# Designing a minibinder against a MORN repeat variant

A surface that mixes aromatic rings, charged side chains and exposed backbone poses a problem: a binder must cover the nonpolar parts while leaving the polar groups with partners. This site, formed by strands and loops of a MORN repeat variant from Salipaludibacillus aurantiacus, is such a surface. All structures and binding outcomes here are computed, not measured.

Target sequence: MVKYNVVKIEYHDKNGKKIKFDCQDVELFDNTPEYTGYWSAERVTYKDFRLTEKNRSQFIFYTDQHIRLEGRGAVQSNGQNGYSIIGEGELVRK

Starting binder: DRADIMLLEKLIRNGSPETQQDYSLVFGRKAARGELSPRAIRLLRELDRAVRAAEEAEEAAAQQ

Here is the predicted structure of the unmutated complex.
Amino acid sequence: MVKYNVVKIEYHDKNGKKIKFDCQDVELFDNTPEYTGYWSAERVTYKDFRLTEKNRSQFIFYTDQHIRLEGRGAVQSNGQNGYSIIGEGELVRK
Amino acid sequence: DRADIMLLEKLIRNGSPETQQDYSLVFGRKAARGELSPRAIRLLRELDRAVRAAEEAEEAAAQQ
Repeated sequence: MVKYNVVKIEYHDKNGKKIKFDCQDVELFDNTPEYTGYWSAERVTYKDFRLTEKNRSQFIFYTDQHIRLEGRGAVQSNGQNGYSIIGEGELVRK
Repeated sequence: DRADIMLLEKLIRNGSPETQQDYSLVFGRKAARGELSPRAIRLLRELDRAVRAAEEAEEAAAQQ
């Protein structure tokens, strides 16, 4: 299991438009070296997720170590603590 | 770990598709953090297959 600090997230909305936003205090837990498909990004506070009809997308994570990780994930609300993005497939380093 | 295994086994056998989907996300988060044993992860993969199969059946029915 590997943990990354995420500084920016990118995804495409329902219309195919690329969205990029800066992150603070977002951690990416990556257990794909051991178990493919099991990763999650935690404490994502991008409020436009509430307004998106789709909770599932391809996400790109930019880490503070200057690496990029891409994977398909499902957005789940954590109440007042923002969102989690829960992996539904391989997380690939780019 | 024993509680997670028992719950996963019950969900696979007797869970509704909606309940299975909800817990797939809950346990997927735990797995990502390394909080599930290898046995629990094997059961979670089985649950995920059941969730996927139910989604495919629902899609097929909706196209008729």

The 64-residue binder meets the target with helices 2 and 3. Helix 2 lies against target residues including Phe29, Trp39, Glu42 and Ile86, while helix 3 covers the loop bearing Tyr35 and Tyr38. Each design substitutes binder residues in the incumbent, the best design so far, and is compared with it.

## 1. Leu44→Ile

Leu44, in helix 3, packs against target Tyr38. Its isomer is predicted to destabilize the complex, so the starting design stays. No reliable pose emerges, though branching nearer the backbone may suit the helix or the ring less well.

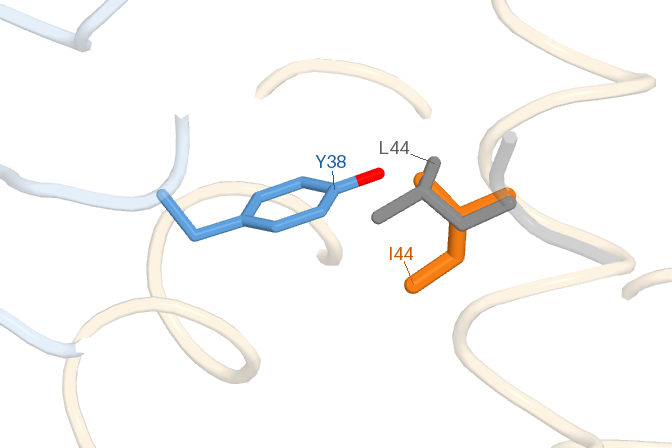
Leu44→Ile beside target Tyr38, with the old side chain gray, the new one orange and target residues blue. Here and below, any dashes link polar atoms that lie close in one sampled model; a bond that most other predictions lack is treated as absent in the text.

## 2. Gly28→His

Gly28, in helix 2, only grazes target Tyr38 and Ile86. The modelled interface improves greatly, and this design becomes the incumbent. Histidine packs against target Tyr38, Ile86 and Gly87 and hydrogen-bonds to the backbone of Trp39 and Gly87. Its ring probably fills a vacancy while satisfying polar groups, outweighing a lost hydrogen bond from binder Asp48 to Tyr38.

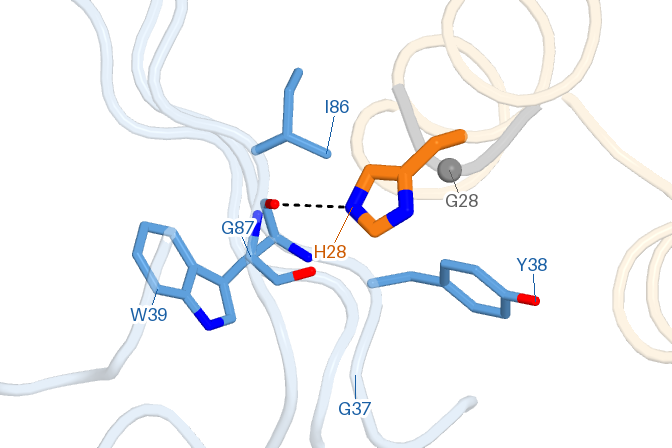
Gly28→His among target Gly37, Tyr38, Trp39, Ile86 and Gly87.

## 3. Asp48→Glu

Asp48, in helix 3, now scarcely reaches target Tyr38. Glutamate is expected to enhance affinity and is carried forward. It packs against the tyrosine and restores the hydrogen bond, plausibly through its extra methylene. Binder His28 also gains a bond to the target Gly37 backbone.

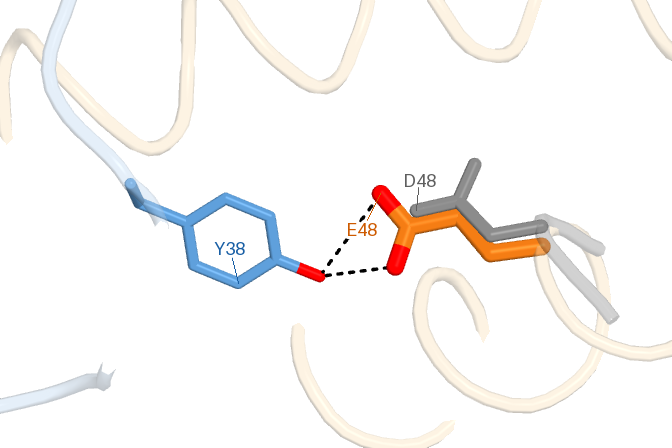
Asp48→Glu beside target Tyr38.

## 4. His28→Gly

His28 bonds to the backbone of target Gly37, Trp39 and Gly87 and packs against Tyr38, Ile86 and Gly87. Reversion is predicted to destabilize the complex severely. Glycine merely brushes Tyr38 and Ile86, supporting the importance of the ring, which stays.

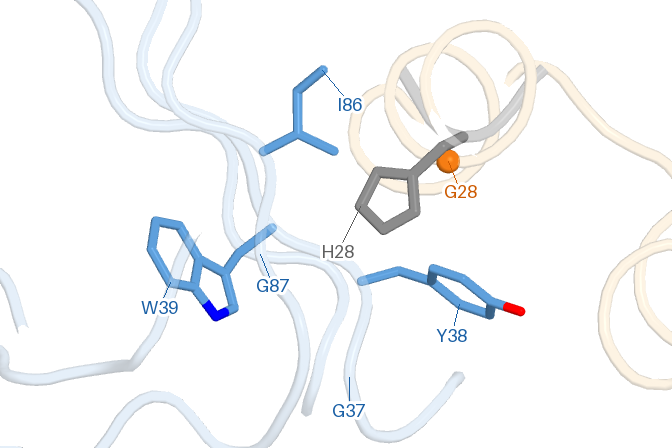
His28→Gly among target Gly37, Tyr38, Trp39, Ile86 and Gly87.

## 5. Ala32→Val, Pro38→Ala, Glu48→Trp

Ala32, in helix 2, rests on target Trp39. In helix 3, binder Pro38 grazes target Tyr35, and Glu48 bonds to target Tyr38. The modelled interface deteriorates sharply, and the design is discarded. With no dependable pose, blame cannot be assigned, although valine and tryptophan both add bulk at existing contacts.

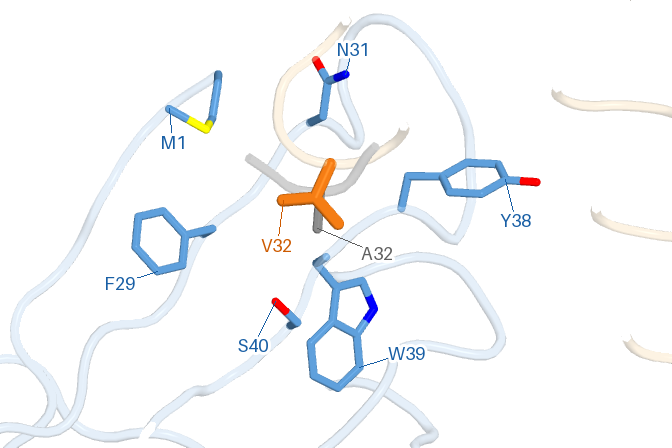
Ala32→Val near target Phe29, Tyr38, Trp39 and Ser40.

## 6. His28→Met

His28 combines packing with hydrogen bonds to the target backbone. Methionine is expected to reduce affinity greatly, so histidine remains. The new side chain still packs against target Tyr38 and Ile86 but makes none of those bonds, suggesting that nonpolar filling is insufficient.

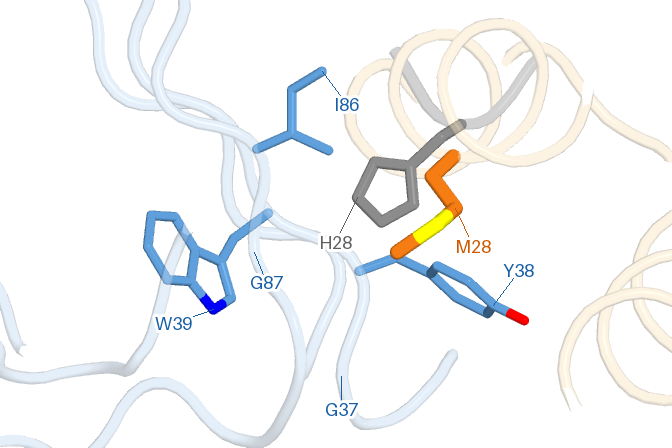
His28→Met among target Gly37, Tyr38, Trp39, Ile86 and Gly87.

## 7. Gln21→Tyr

Gln21, in helix 2, has no persistent target contact. Predicted affinity is essentially unchanged, and the incumbent stands. Tyrosine finds no lasting partner either.

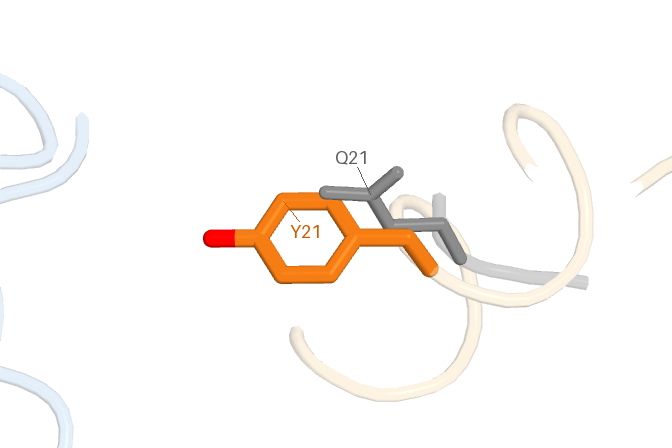
Gln21→Tyr, with no target residue close enough to be drawn.

## 8. His28→Pro, Gly34→Asn, Leu44→Lys

His28 bonds to the target backbone, the loop residue Gly34 skims target Met1 and Asn31, and Leu44 packs against target Tyr38. Together the substitutions are predicted to destabilize the complex greatly and are dropped. No credible pose results. Losing histidine could suffice, but proline may also distort helix 2, and lysine puts charge at a nonpolar contact.

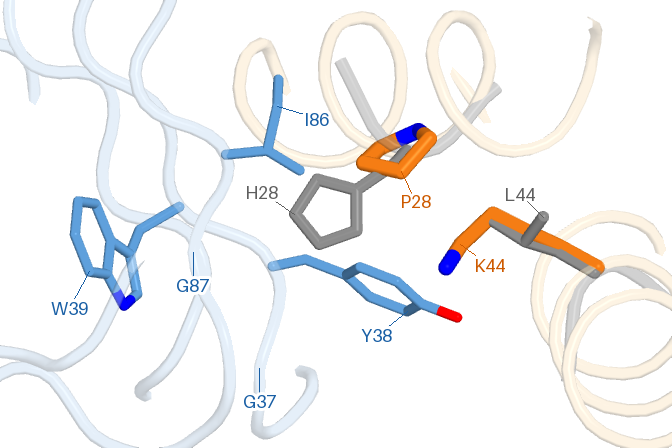
His28→Pro and Leu44→Lys laid onto the incumbent's pose, near target Tyr38, Trp39, Ile86 and Gly87.

## 9. Ala32→Gly

The methyl group of Ala32 sits against target Trp39. Without it the modelled interface deteriorates, so alanine is kept. Glycine only brushes Trp39 and its neighbours, and the cost probably reflects lost packing or a more flexible helix.

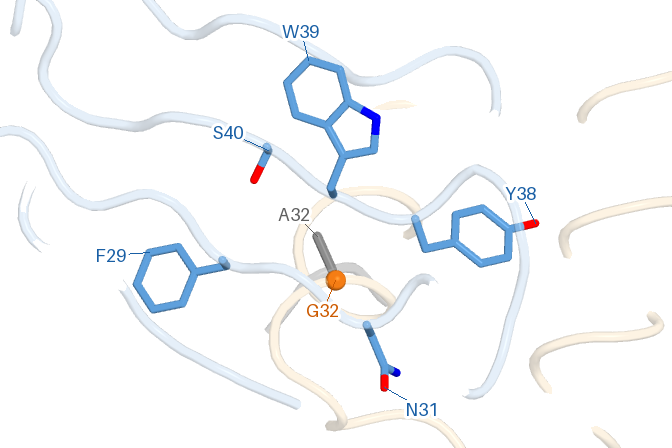
Ala32→Gly near target Phe29, Asn31, Tyr38, Trp39 and Ser40.

## 10. His28→Arg

His28 reaches the backbone of target Gly37, Trp39 and Gly87. A large reduction in affinity is expected with arginine, which is not adopted. It keeps the Gly37 and Gly87 bonds and Tyr38 packing, but loses the Trp39 bond and packing on Ile86 and Gly87. Binder Leu25 also leaves target Gln76. Hydrogen bonding apparently needs the compact ring's shape as well.

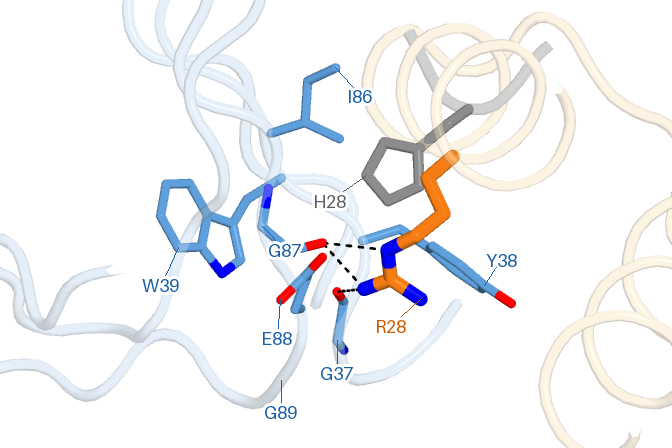
His28→Arg among target Gly37, Tyr38, Trp39, Ile86 and Gly87.

## 11. Leu25→Phe, His28→Glu, Arg45→Met

In helix 2, Leu25 packs against target Gln76 and His28 bonds to the target backbone. Arg45, in helix 3, bonds to the target Thr36 backbone and lies against Tyr38. The modelled interface deteriorates drastically, leaving the incumbent in place. The pose is uncertain and the effects inseparable, but neither glutamate nor methionine can replace the side-chain hydrogen-bond donors removed.

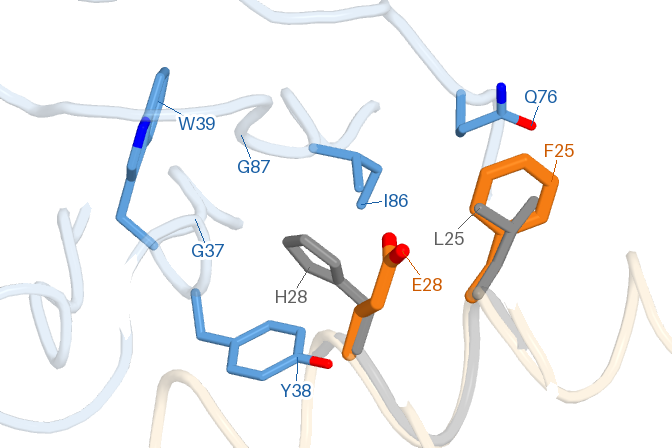
His28→Glu and Leu25→Phe laid onto the incumbent's pose, near target Tyr38, Gln76, Ile86 and Gly87.

## 12. Gln21→Tyr, Leu25→Gly, Arg52→Glu

Leu25 touches target Gln76, whereas Gln21 and helix 3's Arg52 lack steady contacts. This combination is predicted to stabilize the complex and becomes the incumbent. Tyr21 now hydrogen-bonds to target Glu53, packs against Lys54 and Gln76, and makes a backbone hydrogen bond with Gln76. Gly25 grazes Gln76 and Ile86, Glu52 has no steady partner, and binder Arg29 loses its salt bridge to target Glu42.

Because tyrosine alone made no difference in design 7, context matters. Removing leucine one turn away may let it approach the target, although a contribution from Glu52 cannot be excluded.

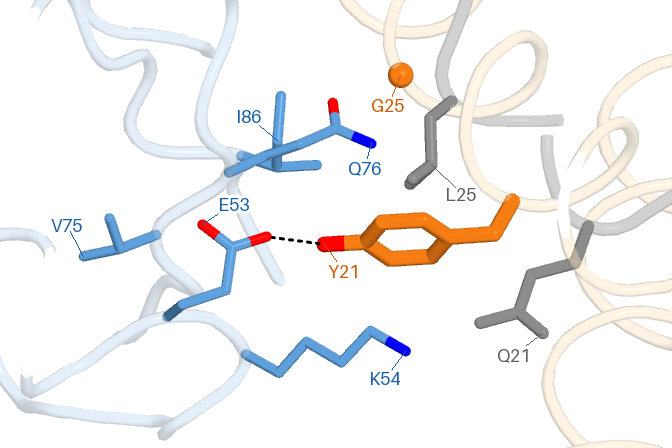
Gln21→Tyr and Leu25→Gly near target Glu53, Lys54, Gln76 and Ile86.

## 13. Arg33→Asp

Arg33, in helix 2, packs against target Phe29 and forms a salt bridge with Glu42. Aspartate is expected to reduce affinity sharply and is rejected. No trustworthy pose is found, but a short acid would probably miss Phe29 and repel Glu42.

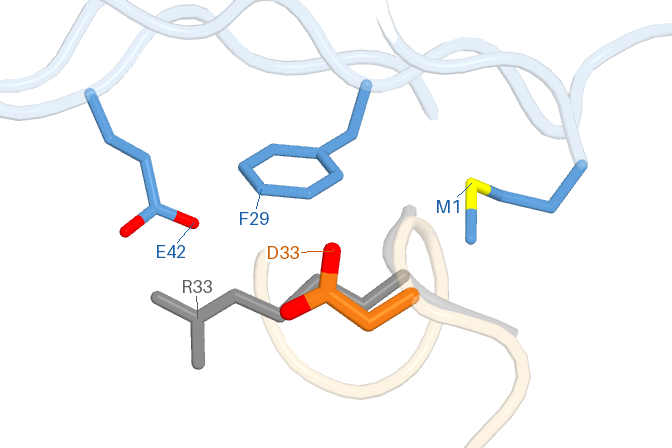
Arg33→Asp laid onto the incumbent's pose, near target Met1, Phe29 and Glu42.

## 14. Ala31→Gln

Ala31, in helix 2, packs against target Tyr38 and makes a backbone hydrogen bond with Asn31. Glutamine is predicted to destabilize the complex severely, so alanine stays. The variant has no well-defined pose; such a close approach may leave no room for a longer side chain.

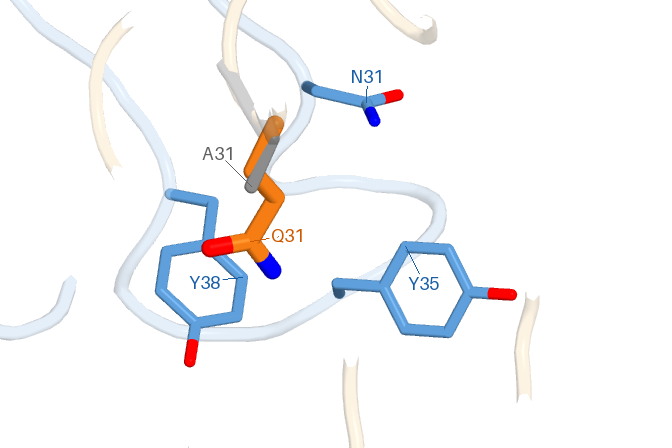
Ala31→Gln laid onto the incumbent's pose, near target Asn31, Tyr35 and Tyr38.

## 15. Asp22→Glu, Ala31→Gly, Leu44→Tyr

Asp22, in helix 2, skims target Gln76, while Ala31 and Leu44 both pack against target Tyr38. The modelled interface deteriorates greatly, and the incumbent holds. Glu22 remains peripheral, and Gly31 keeps its backbone bond but loses the packing. Tyr44 touches Tyr38, yet binder Glu48 loses that residue and Arg45 loses its bond to target Thr36. The larger ring may displace helix 3, though no substitution is isolated.

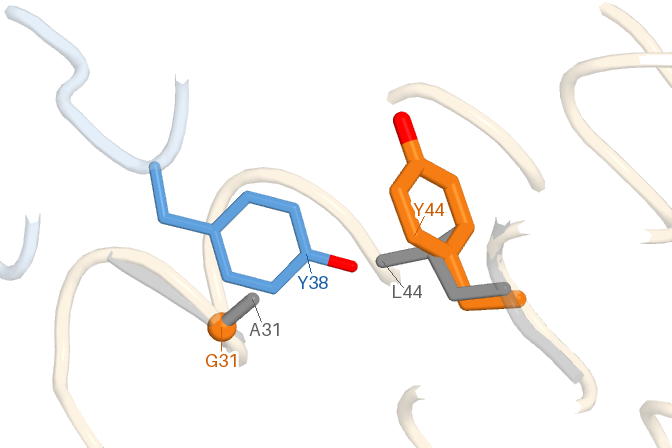
Ala31→Gly and Leu44→Tyr around target Tyr38.

## 16. Asp22→Gly

Asp22 makes only glancing contact with target Gln76. Expected affinity stays about the same, and aspartate is retained. Glycine is equally peripheral. Binder His28 gains packing on target Gly87 and Arg29 a hydrogen bond to Gln76, without evident benefit.

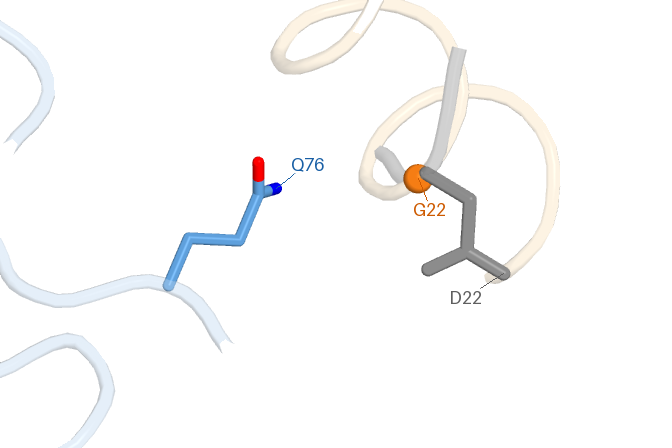
Asp22→Gly beside target Gln76.

## 17. Ala32→Val

Ala32 nestles against target Trp39 and Ser40. Valine, now on its own, is predicted to destabilize the complex greatly and is discarded. It packs against target Phe29, Tyr38 and Trp39 but leaves Ser40, and binder Arg33 loses its salt bridge to target Glu42. The gains seen in design 16 recur without compensating. Branching probably shifts a closely fitted helix.

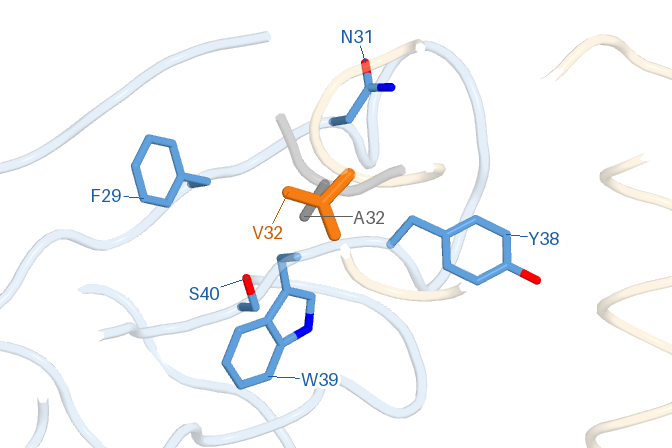
Ala32→Val near target Phe29, Asn31, Tyr38, Trp39 and Ser40.

## 18. Tyr21→Ser

Tyr21 engages target Glu53, Lys54 and Gln76. With serine, affinity is expected to fall, so tyrosine remains. Serine makes no steady contact, even as binder Arg29 regains its salt bridge to target Glu42 and bonds to Asn78 and Ser84. In this background, the ring's reach and packing appear to matter.

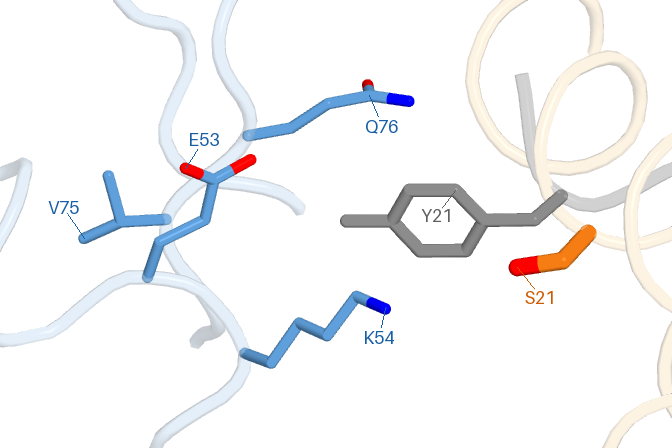
Tyr21→Ser near target Glu53, Lys54, Val75 and Gln76.

## What this target wants from a binder

Design 12 is the best overall, carrying Gln21→Tyr, Leu25→Gly, Gly28→His, Asp48→Glu and Arg52→Glu. Its interface is confidently modelled, and its predicted affinity is far higher than the starting design's.

Final binder: DRADIMLLEKLIRNGSPETQYDYSGVFHRKAARGELSPRAIRLLRELERAVEAAEEAEEAAAQQ

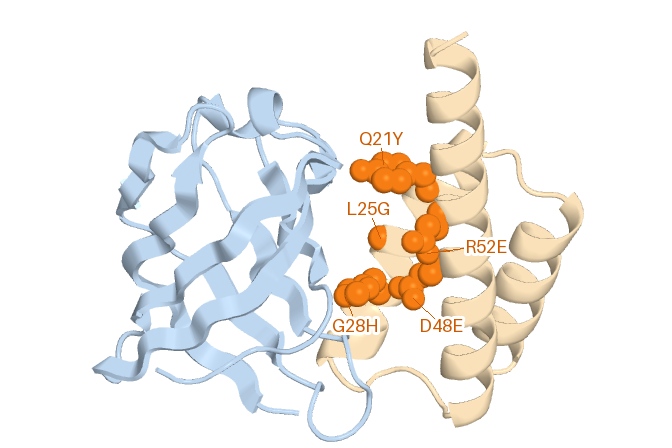
The final complex, target pale blue and binder pale orange, with side chains that differ from the start as orange spheres.

The predictions favor histidine at binder position 28, packing between target Tyr38 and Ile86 while bonding to exposed backbone. They favor alanine at 31 and 32, where helix 2 runs close to the target, and a long, positive arginine at 33, facing target Phe29 and Glu42. Helix 3 is best modelled surrounding target Tyr38 with nonpolar Ile41 and Leu44, Arg45, and a glutamate at 48 long enough to hydrogen-bond. Tyrosine at 21 helps in the company of Gly25 and Glu52, while position 22 tolerates losing its side chain.

The predictions argue against replacing His28 with a side chain offering only part of its packing and bonding, enlarging Ala31 or Ala32, trimming Ala32 to glycine, exchanging Leu44 for isoleucine, or placing an acid at 33.